# Side chains at the surface of a TY-Chap domain

A phenylalanine on one of the target's helices is the landmark of this site, with small alanines and a glycine to one side and acidic residues to the other. The target was a TY-Chap central domain-containing protein, possibly just one domain of it, and the binder was a 71-residue minibinder. All structures and effects here came from comparing computed models, and none was measured.

Target sequence: MMEFETEQQKQVFERILPWVYAVFDKASVSVHEDKPLVRITFGSAFVVVNVYPWRDDAVVNVRSYVVTNTEITPDLMFFLLRENDDMRFGAFGIDEENDIFFEYAIVGSTCDQPELKAAVGAVAFTADEYDDQIVERWGGERAIDR

Starting binder: SRGRFVELAQFYFDEEVTQAFKKEVEEKGLTDPREIYDLAIKYAEENLGPGLLAKAEYNFERLLKYLERQQ

Here is the predicted structure of the unmutated complex.
């Protein structure tokens, strides 16, 4: 059963979910059982859309995973920080499993379908731009290959 | 190159505009990333409002640079 912490989180998630199905093939979309989180797998990309409560609003967080099981060395950390300085929208990060992602956040109350679609595209193509390079230099696997 | 630009374009353009862009790339036989990029920018300028246009231009340029690096 889907669990929401706030009414605004629920309203935003319920608004964006039909947009996801309108834009992406249904077979490519997986809605999390318990959380307002959608996984989208398409072409060369693995994207997660997660809706977080934020103040009296919500955040639509759009994240593409880049690589998994990489050794997070100082050199890799420095690389990611330098690349972030050149990013106009979004940033690289690591999650609690030390998997590398690129993510972009949208204010929930003003998010519309074109903005969500564009954000998914942006993170997916950025992840694809970097995944082979990171695997070659620091190991791990591309997120799309897991 | 043309598959990658069409794939990215579908995130900015509606279906009709995406198919028109794809058709023109195919009809002109475009394979050079720079030429496909120039066409993508033309379509973006003609079809997108200012905010989406700025983001599309940025990401089309990044795709162009990535593909040129691969040549």
């Amino acid at each position: 059963m889907m669990e929401f912490e706030t009414e605004q989180q629920k309203q935003v998630f319920e608004r964006i979910l039909p947009w996801v199905y309108a834009v992406f093939d249904k077979a490519s979309v997986s809605v999390h059982e318990d959380k307002p989180l959608v996984r989208i797998t398409f072409g060369s990309a693995f994207v997660v859309v997660n809706v977080y409560p934020w103040r009296d609003d919500a955040v639509v967080n759009v994240r593409s995973y880049v690589v998994t099981n990489t050794e997070i060395t100082p050199d890799l950390m420095f690389f990611l920080l330098r690349e972030n300085d050149d990013m106009r929208f979004g940033a690289f990060g690591i999650d609690e499993e030390n998997d590398i992602f690129f993510e972009y956040a949208i204010v929930g109350s003003t998010c519309d379908q074109p903005e969500l679609k564009a954000a998914v595209g942006a993170v997916a193509f950025t992840a694809d731009e970097y995944d082979d390079q990171i695997v070659e230099r620091w190991g791990g696997e591309r997120a799309i290959d897991r | 190159s043309r598959g990658r630009f069409v794939e990215l374009a579908q995130f900015y353009f509606d279906e009709e505009v995406t198919q028109a862009f794809k058709k023109e790339v195919e009809e002109k036989g475009l394979t050079d990333p720079r030429e496909i990029y120039d066409l993508a920018i033309k379509y973006a300028e003609e079809n997108l409002g200012p905010g989406l246009l700025a983001k599309a231009e940025y990401n089309f340029e990044r795709l162009l640079k990535y593909l040129e690096r691969q040549q």

Each candidate carried one or more swaps in the binder and was compared with the baseline, the best design up to that point.

## 1. Phe11→Arg

Phe11, in the binder's first helix, lay against target Phe24, Phe42, Lys117, Gly121 and Phe125. If this swap were made, binding would probably be compromised. The model could not place the candidate reliably, plausibly because a charged side chain suited this largely nonpolar pocket poorly.

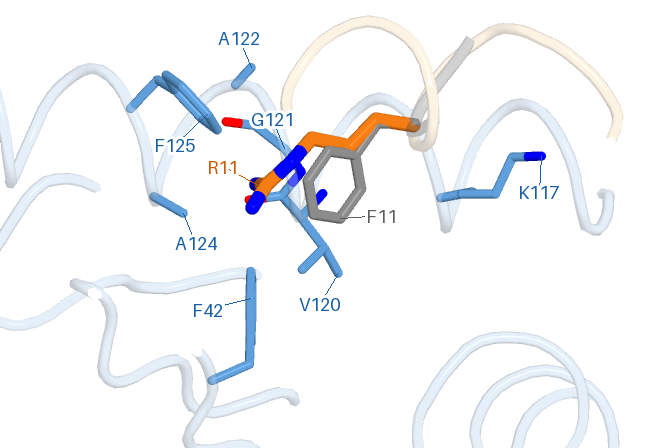
Phe11→Arg overlaid on the earlier pose near target Phe42, Lys117, Gly121 and Phe125, with the old side chain gray, the new one orange and target residues blue. Only one of the repeated predictions is pictured each time, with dashes for its possible hydrogen bonds; some don't hold up in repeat predictions, and the text doesn't count them.

## 2. Lys55→Arg

Lys55, in the fourth helix, rested on target Phe89, hydrogen-bonded to Tyr104 and formed a salt bridge with Glu115. For the Arg variant, predicted affinity declined. No dependable pose emerged. Arginine kept the charge, so lysine's length and compact tip may also have mattered.

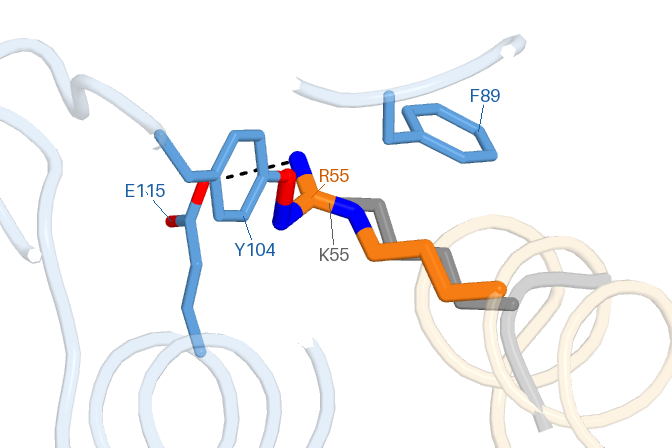
Lys55→Arg with target Phe89, Tyr104 and Glu115.

## 3. Phe13→Asp

Phe13, in a loop, made a backbone hydrogen bond to target Lys117. Aspartate here disfavored binding in the prediction, and the binder's placement became uncertain. A backbone bond does not explain a side-chain preference, though losing a hydrophobic group might have unsettled the loop.

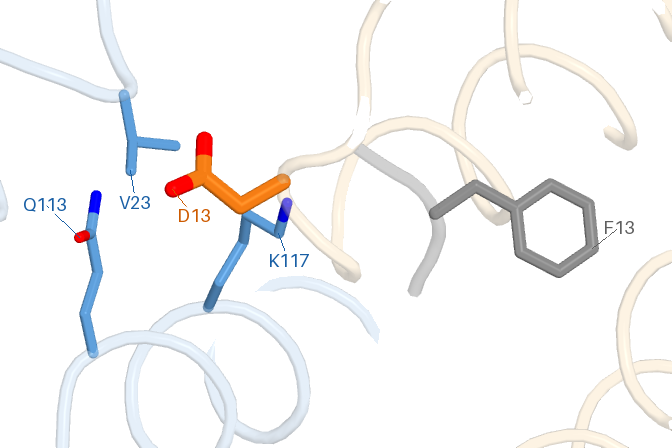
Phe13→Asp overlaid on the earlier pose, with target Val23, Gln113 and Lys117.

## 4. Lys55→Tyr/Arg69→Ser

Lys55 linked target Phe89, Tyr104 and Glu115, while Arg69, on the same binder helix, only grazed target Glu129. Swapped into the baseline, the pair impaired predicted binding and left no trustworthy pose. Tyrosine could not replace the salt bridge, a likely cost, but neither swap was tested alone.

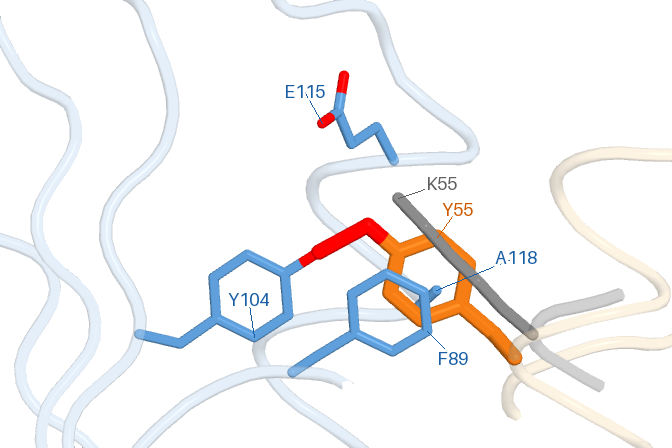
Lys55→Tyr with target Phe89, Tyr104, Glu115 and Ala118.

## 5. Leu52→Gly

Leu52, in the fourth helix, lightly brushed target Pro114 and Ala118. Under this swap, computed affinity moved downward, with no clear docking arrangement. Such faint contacts hardly explained the loss, though glycine's flexibility may have weakened the helix.

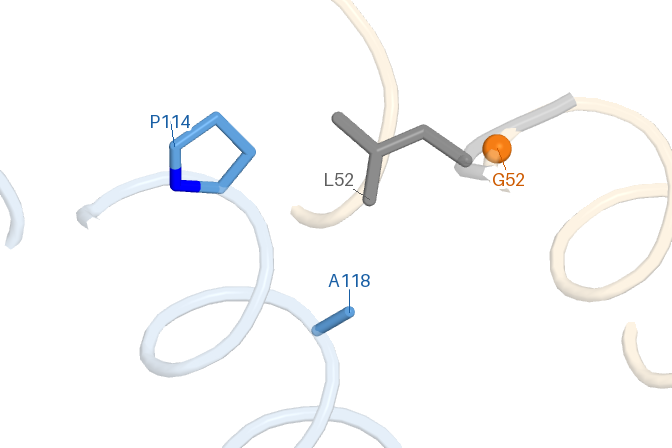
Leu52→Gly with target Pro114 and Ala118.

## 6. Leu52→Phe

This candidate put an aromatic ring in place of the same leucine beside target Pro114 and Ala118. With it, binding would probably be compromised. The pose was again unresolved. Since both shrinking and enlarging the residue hurt, leucine's size and shape may have suited the available space.

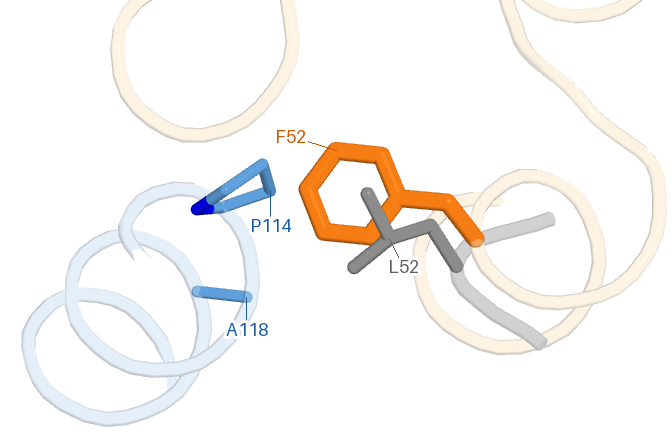
Leu52→Phe with target Pro114 and Ala118.

## 7. Glu7→Asp

Glu7, in the first helix, leaned on target Phe125. For the Asp variant, predicted affinity held about steady. The shorter side chain scarcely reached the ring, suggesting that this contact contributed little. The baseline remained the starting design.

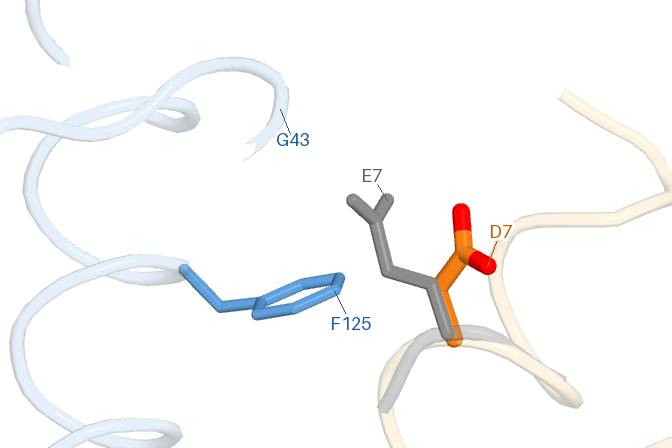
Glu7→Asp with target Gly43 and Phe125.

## 8. Gly3→Phe

Gly3, in the N-terminal loop, had no lasting contact with the target. Phenylalanine here strongly favored predicted binding, and the candidate became the baseline. The new ring settled against target Ser44, Ala124, Phe125 and Asp128, probably gaining by covering surface that glycine could not.

The interface also rearranged. Binder Arg4 lost its salt bridge with target Asp128, and binder Glu7 and Phe11 left target Phe125. Meanwhile binder Phe11 reached target Val120, and binder Arg62 met target Phe125.

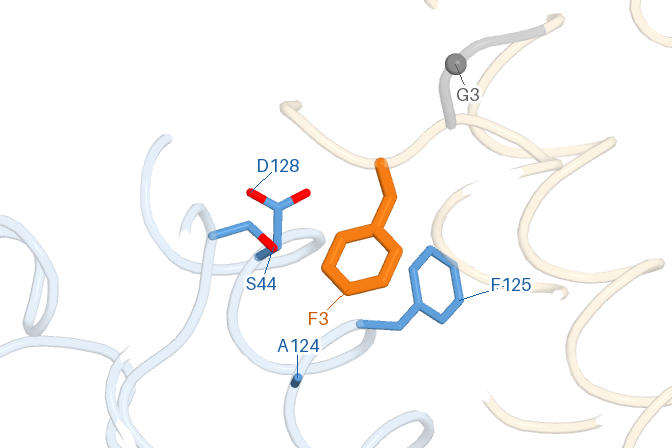
Gly3→Phe with target Ser44, Ala124, Phe125 and Asp128, the old binder overlaid on the new pose.

## 9. Lys55→Ser

Lys55 still engaged target Phe89, Tyr104 and Glu115. Introduced into the new baseline, serine impaired modelled binding. It kept only a glancing contact with Phe89 and appeared too short for either polar partner. Binder Phe11 also slipped from target Lys117 and Val120, and gains at target Pro114 and Met87 did not compensate.

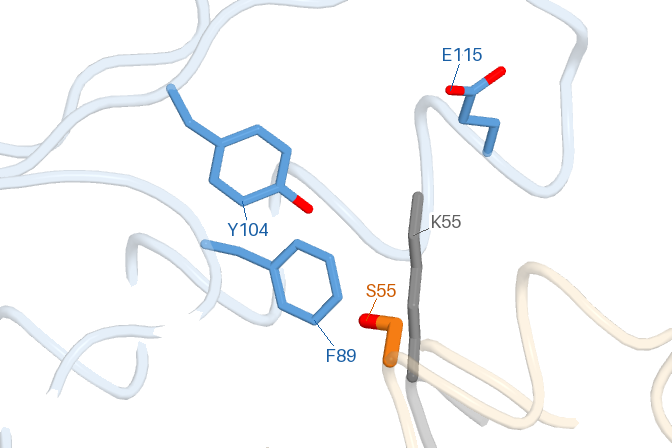
Lys55→Ser with target Phe89, Tyr104 and Glu115.

## 10. Gln10→Lys/Lys55→Val

Gln10, in the first helix, now only skimmed target Lys117, while Lys55 held its usual partners. Under these swaps, predicted affinity fell sharply, and no reliable pose was found. Valine could form neither of Lys55's polar bonds, and the new Lys10 may have repelled target Lys117. Their separate shares were unknown.

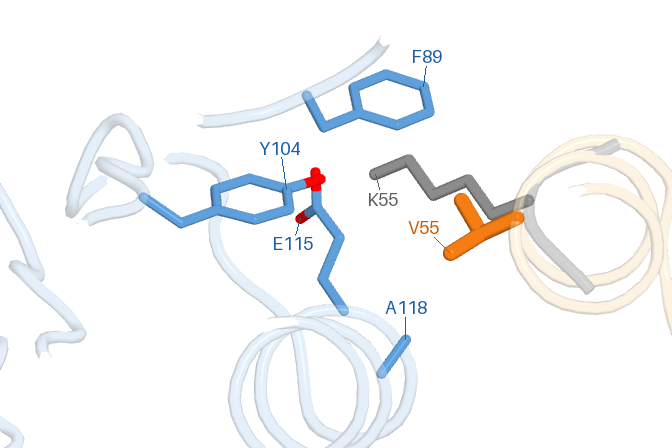
Lys55→Val with target Phe89, Tyr104, Glu115 and Ala118.

## 11. Phe11→Ile

Phe11 now nestled among target Phe24, Phe42, Lys117, Val120 and Gly121. If isoleucine took its place, binding would probably be weakened. Ile11 touched target Ala118 and Gly121 but missed both phenylalanines, and binder Lys55 lost its hydrogen bond to target Tyr104. Hydrophobicity alone seemed insufficient without the ring's reach and flat face.

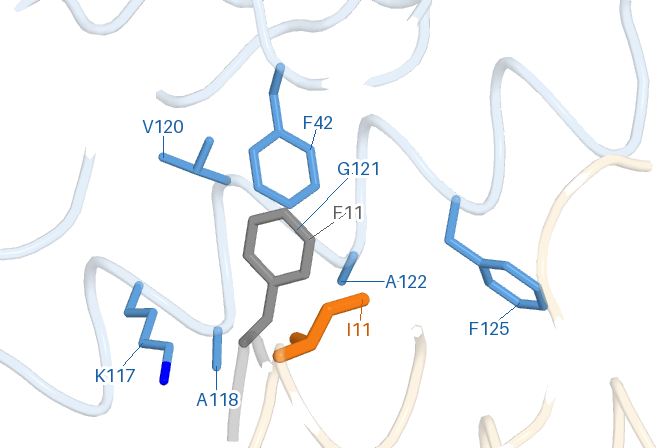
Phe11→Ile with target residues including Phe42, Lys117, Ala118, Val120 and Gly121.

## 12. Asn59→Phe

Asn59, in the fourth helix, made only marginal contact with target Ala122 and Phe125. For the Phe variant, predicted affinity improved, and the swap was carried forward. Phe59 packed against target Phe89, Ala122 and Phe125. The ring likely filled a hydrophobic gap between the target's aromatics that the smaller, polar asparagine had left open.

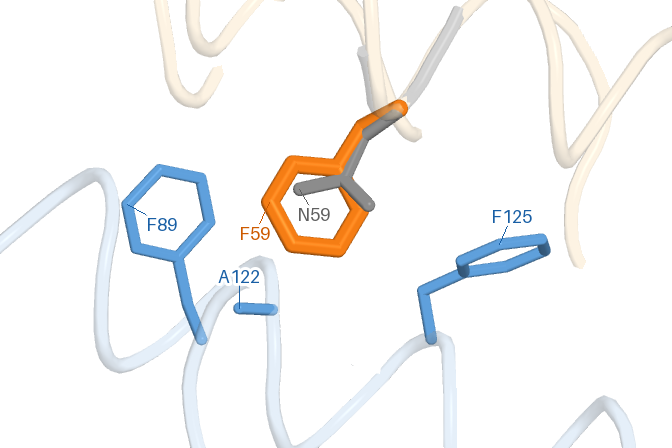
Asn59→Phe with target Phe89, Ala122 and Phe125.

## 13. Ser1→Ala

Ser1, at the binder's N-terminus, hydrogen-bonded to target Asp128. Alanine had an essentially neutral influence on predicted binding and was not kept. Its backbone bonded to target Ser44 instead, while binder Arg2 lost contacts with target Ser44 and Asp128. These terminal interactions appeared to be exchangeable at little cost.

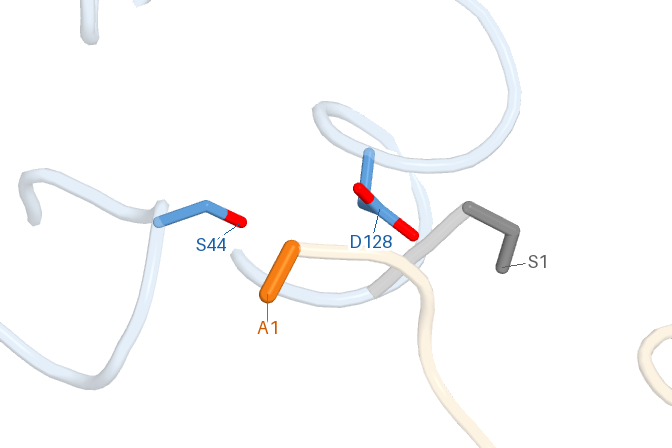
Ser1→Ala with target Ser44 and Asp128, the old binder overlaid on the new pose.

## 14. Phe3→Tyr/Leu63→Glu

In this baseline, Phe3 lay against target Phe42, Ala124, Phe125 and Asp128, and Leu63, in the fourth helix, also touched target Phe125. Together the swaps impaired predicted binding. Tyr3 found no stable contact, and binder Ser1 and Arg2 lost bonds to target Asp128, although binder Arg4 regained its salt bridge there. Glu63 stayed on target Phe125. Either the displaced ring or an acid beside a hydrophobic patch could have been responsible.

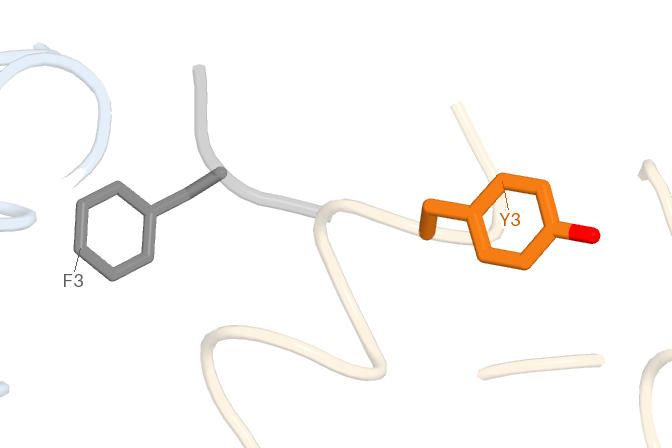
Phe3→Tyr with the old binder overlaid on the new pose, and no target residue near enough to draw.

## 15. Phe3→Thr/Tyr58→Trp

Phe3 covered the patch around target Phe125. Tyr58, in the fourth helix, rested on target Arg88 and Phe89 and hydrogen-bonded to the backbone of target Asp86 and Arg88. Under this pair, computed affinity dropped steeply.

Thr3 did not engage the target, and binder Ser1 and Arg2 again lost contacts. Trp58 lay against target Met87, Arg88 and Phe89 but made neither backbone bond. Both losses plausibly contributed, though neither was isolated.

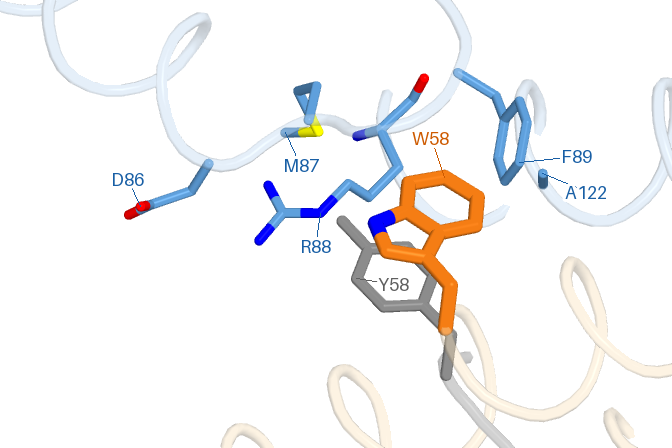
Tyr58→Trp with target Asp86, Met87, Arg88, Phe89 and Ala122.

## 16. Phe11→Asp

Phe11 still occupied the pocket lined by target Phe24, Phe42, Lys117, Val120 and Gly121. If aspartate were put there, binding would probably be severely compromised. The model gave no credible placement. A short carboxylate would leave the pocket unfilled and be costly to bury, even with Lys117 nearby.

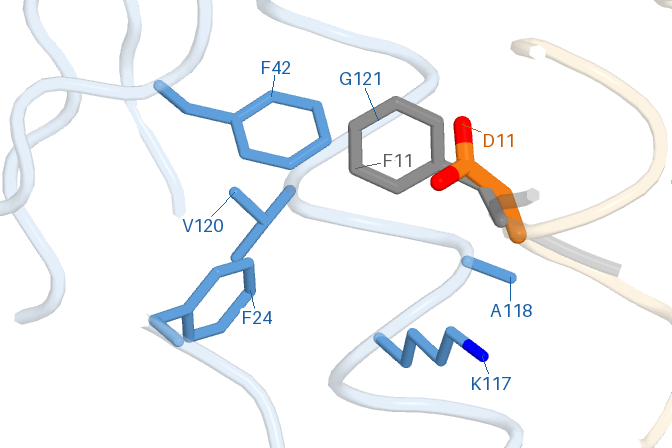
Phe11→Asp with target Phe24, Phe42, Lys117, Ala118, Val120 and Gly121.

## 17. Tyr12→Phe/Phe13→Leu

Tyr12, at the end of the first helix, rested on target Ala118, and the backbone of Phe13 bonded to target Lys117. For this variant, predicted affinity improved, and both swaps were kept.

Phe12 and Leu13 preserved those contacts. Binder Phe11 gained a backbone-to-backbone hydrogen bond with target Ala118 while leaving Val120, and binder Leu52 packed against target Pro114. A subtle reseating may explain the gain, but neither swap could be credited alone.

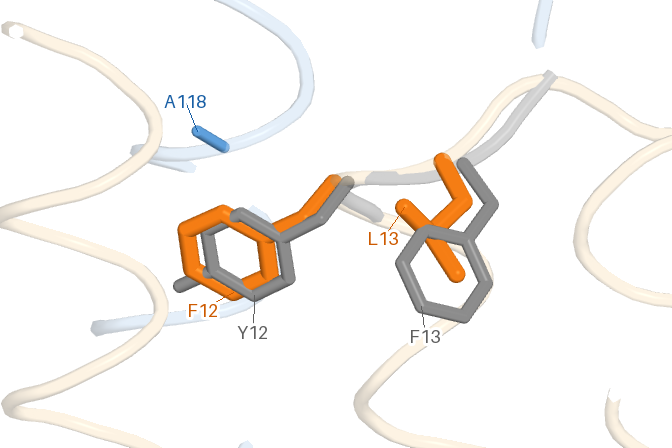
Tyr12→Phe/Phe13→Leu with target Ala118.

## What the target wanted

The best design overall carried Gly3→Phe/Tyr12→Phe/Phe13→Leu/Asn59→Phe. It had a confidently modelled interface and was predicted to bind far better than the starting design.

Final binder: SRFRFVELAQFFLDEEVTQAFKKEVEEKGLTDPREIYDLAIKYAEENLGPGLLAKAEYFFERLLKYLERQQ

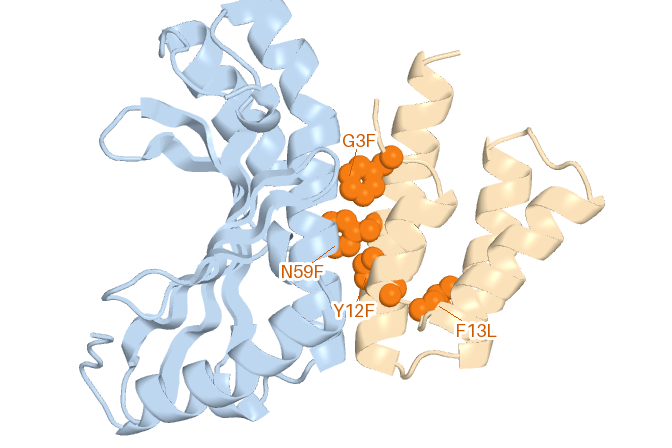
The final complex, with the target pale blue, the binder pale orange and side chains that differ from the start as orange spheres.

The predictions favored phenylalanine at three binder positions: 3, against target Ala124 and Phe125; 11, in the pocket by target Phe24, Phe42 and Gly121; and 59, against target Phe89 and Ala122. Binder Leu8, Arg62 and Leu63 also covered target Phe125. Near target Lys117 and Ala118, the models preferred binder Phe12 and Leu13 as a pair, and beside target Pro114 they preferred binder Leu52.

Among polar contacts, the predictions favored lysine at binder position 55, reaching target Tyr104 and Glu115. Binder Tyr58, bonded to the target's backbone at Asp86 and Arg88, also looked worth keeping, although it was never changed alone. Binder Arg2 formed salt bridges with target Asp128 and Asp131, despite a like charge nearby at target Arg142, and binder Arg62 paired with target Glu129. Positions 1 and 7 tolerated conservative swaps.

The predictions argued against a charge or isoleucine at binder position 11, aspartate at 13, glycine or phenylalanine at 52, and every tested replacement of Lys55, even arginine. Tyrosine and threonine at position 3 also looked unfavorable, though each was tried only alongside another swap.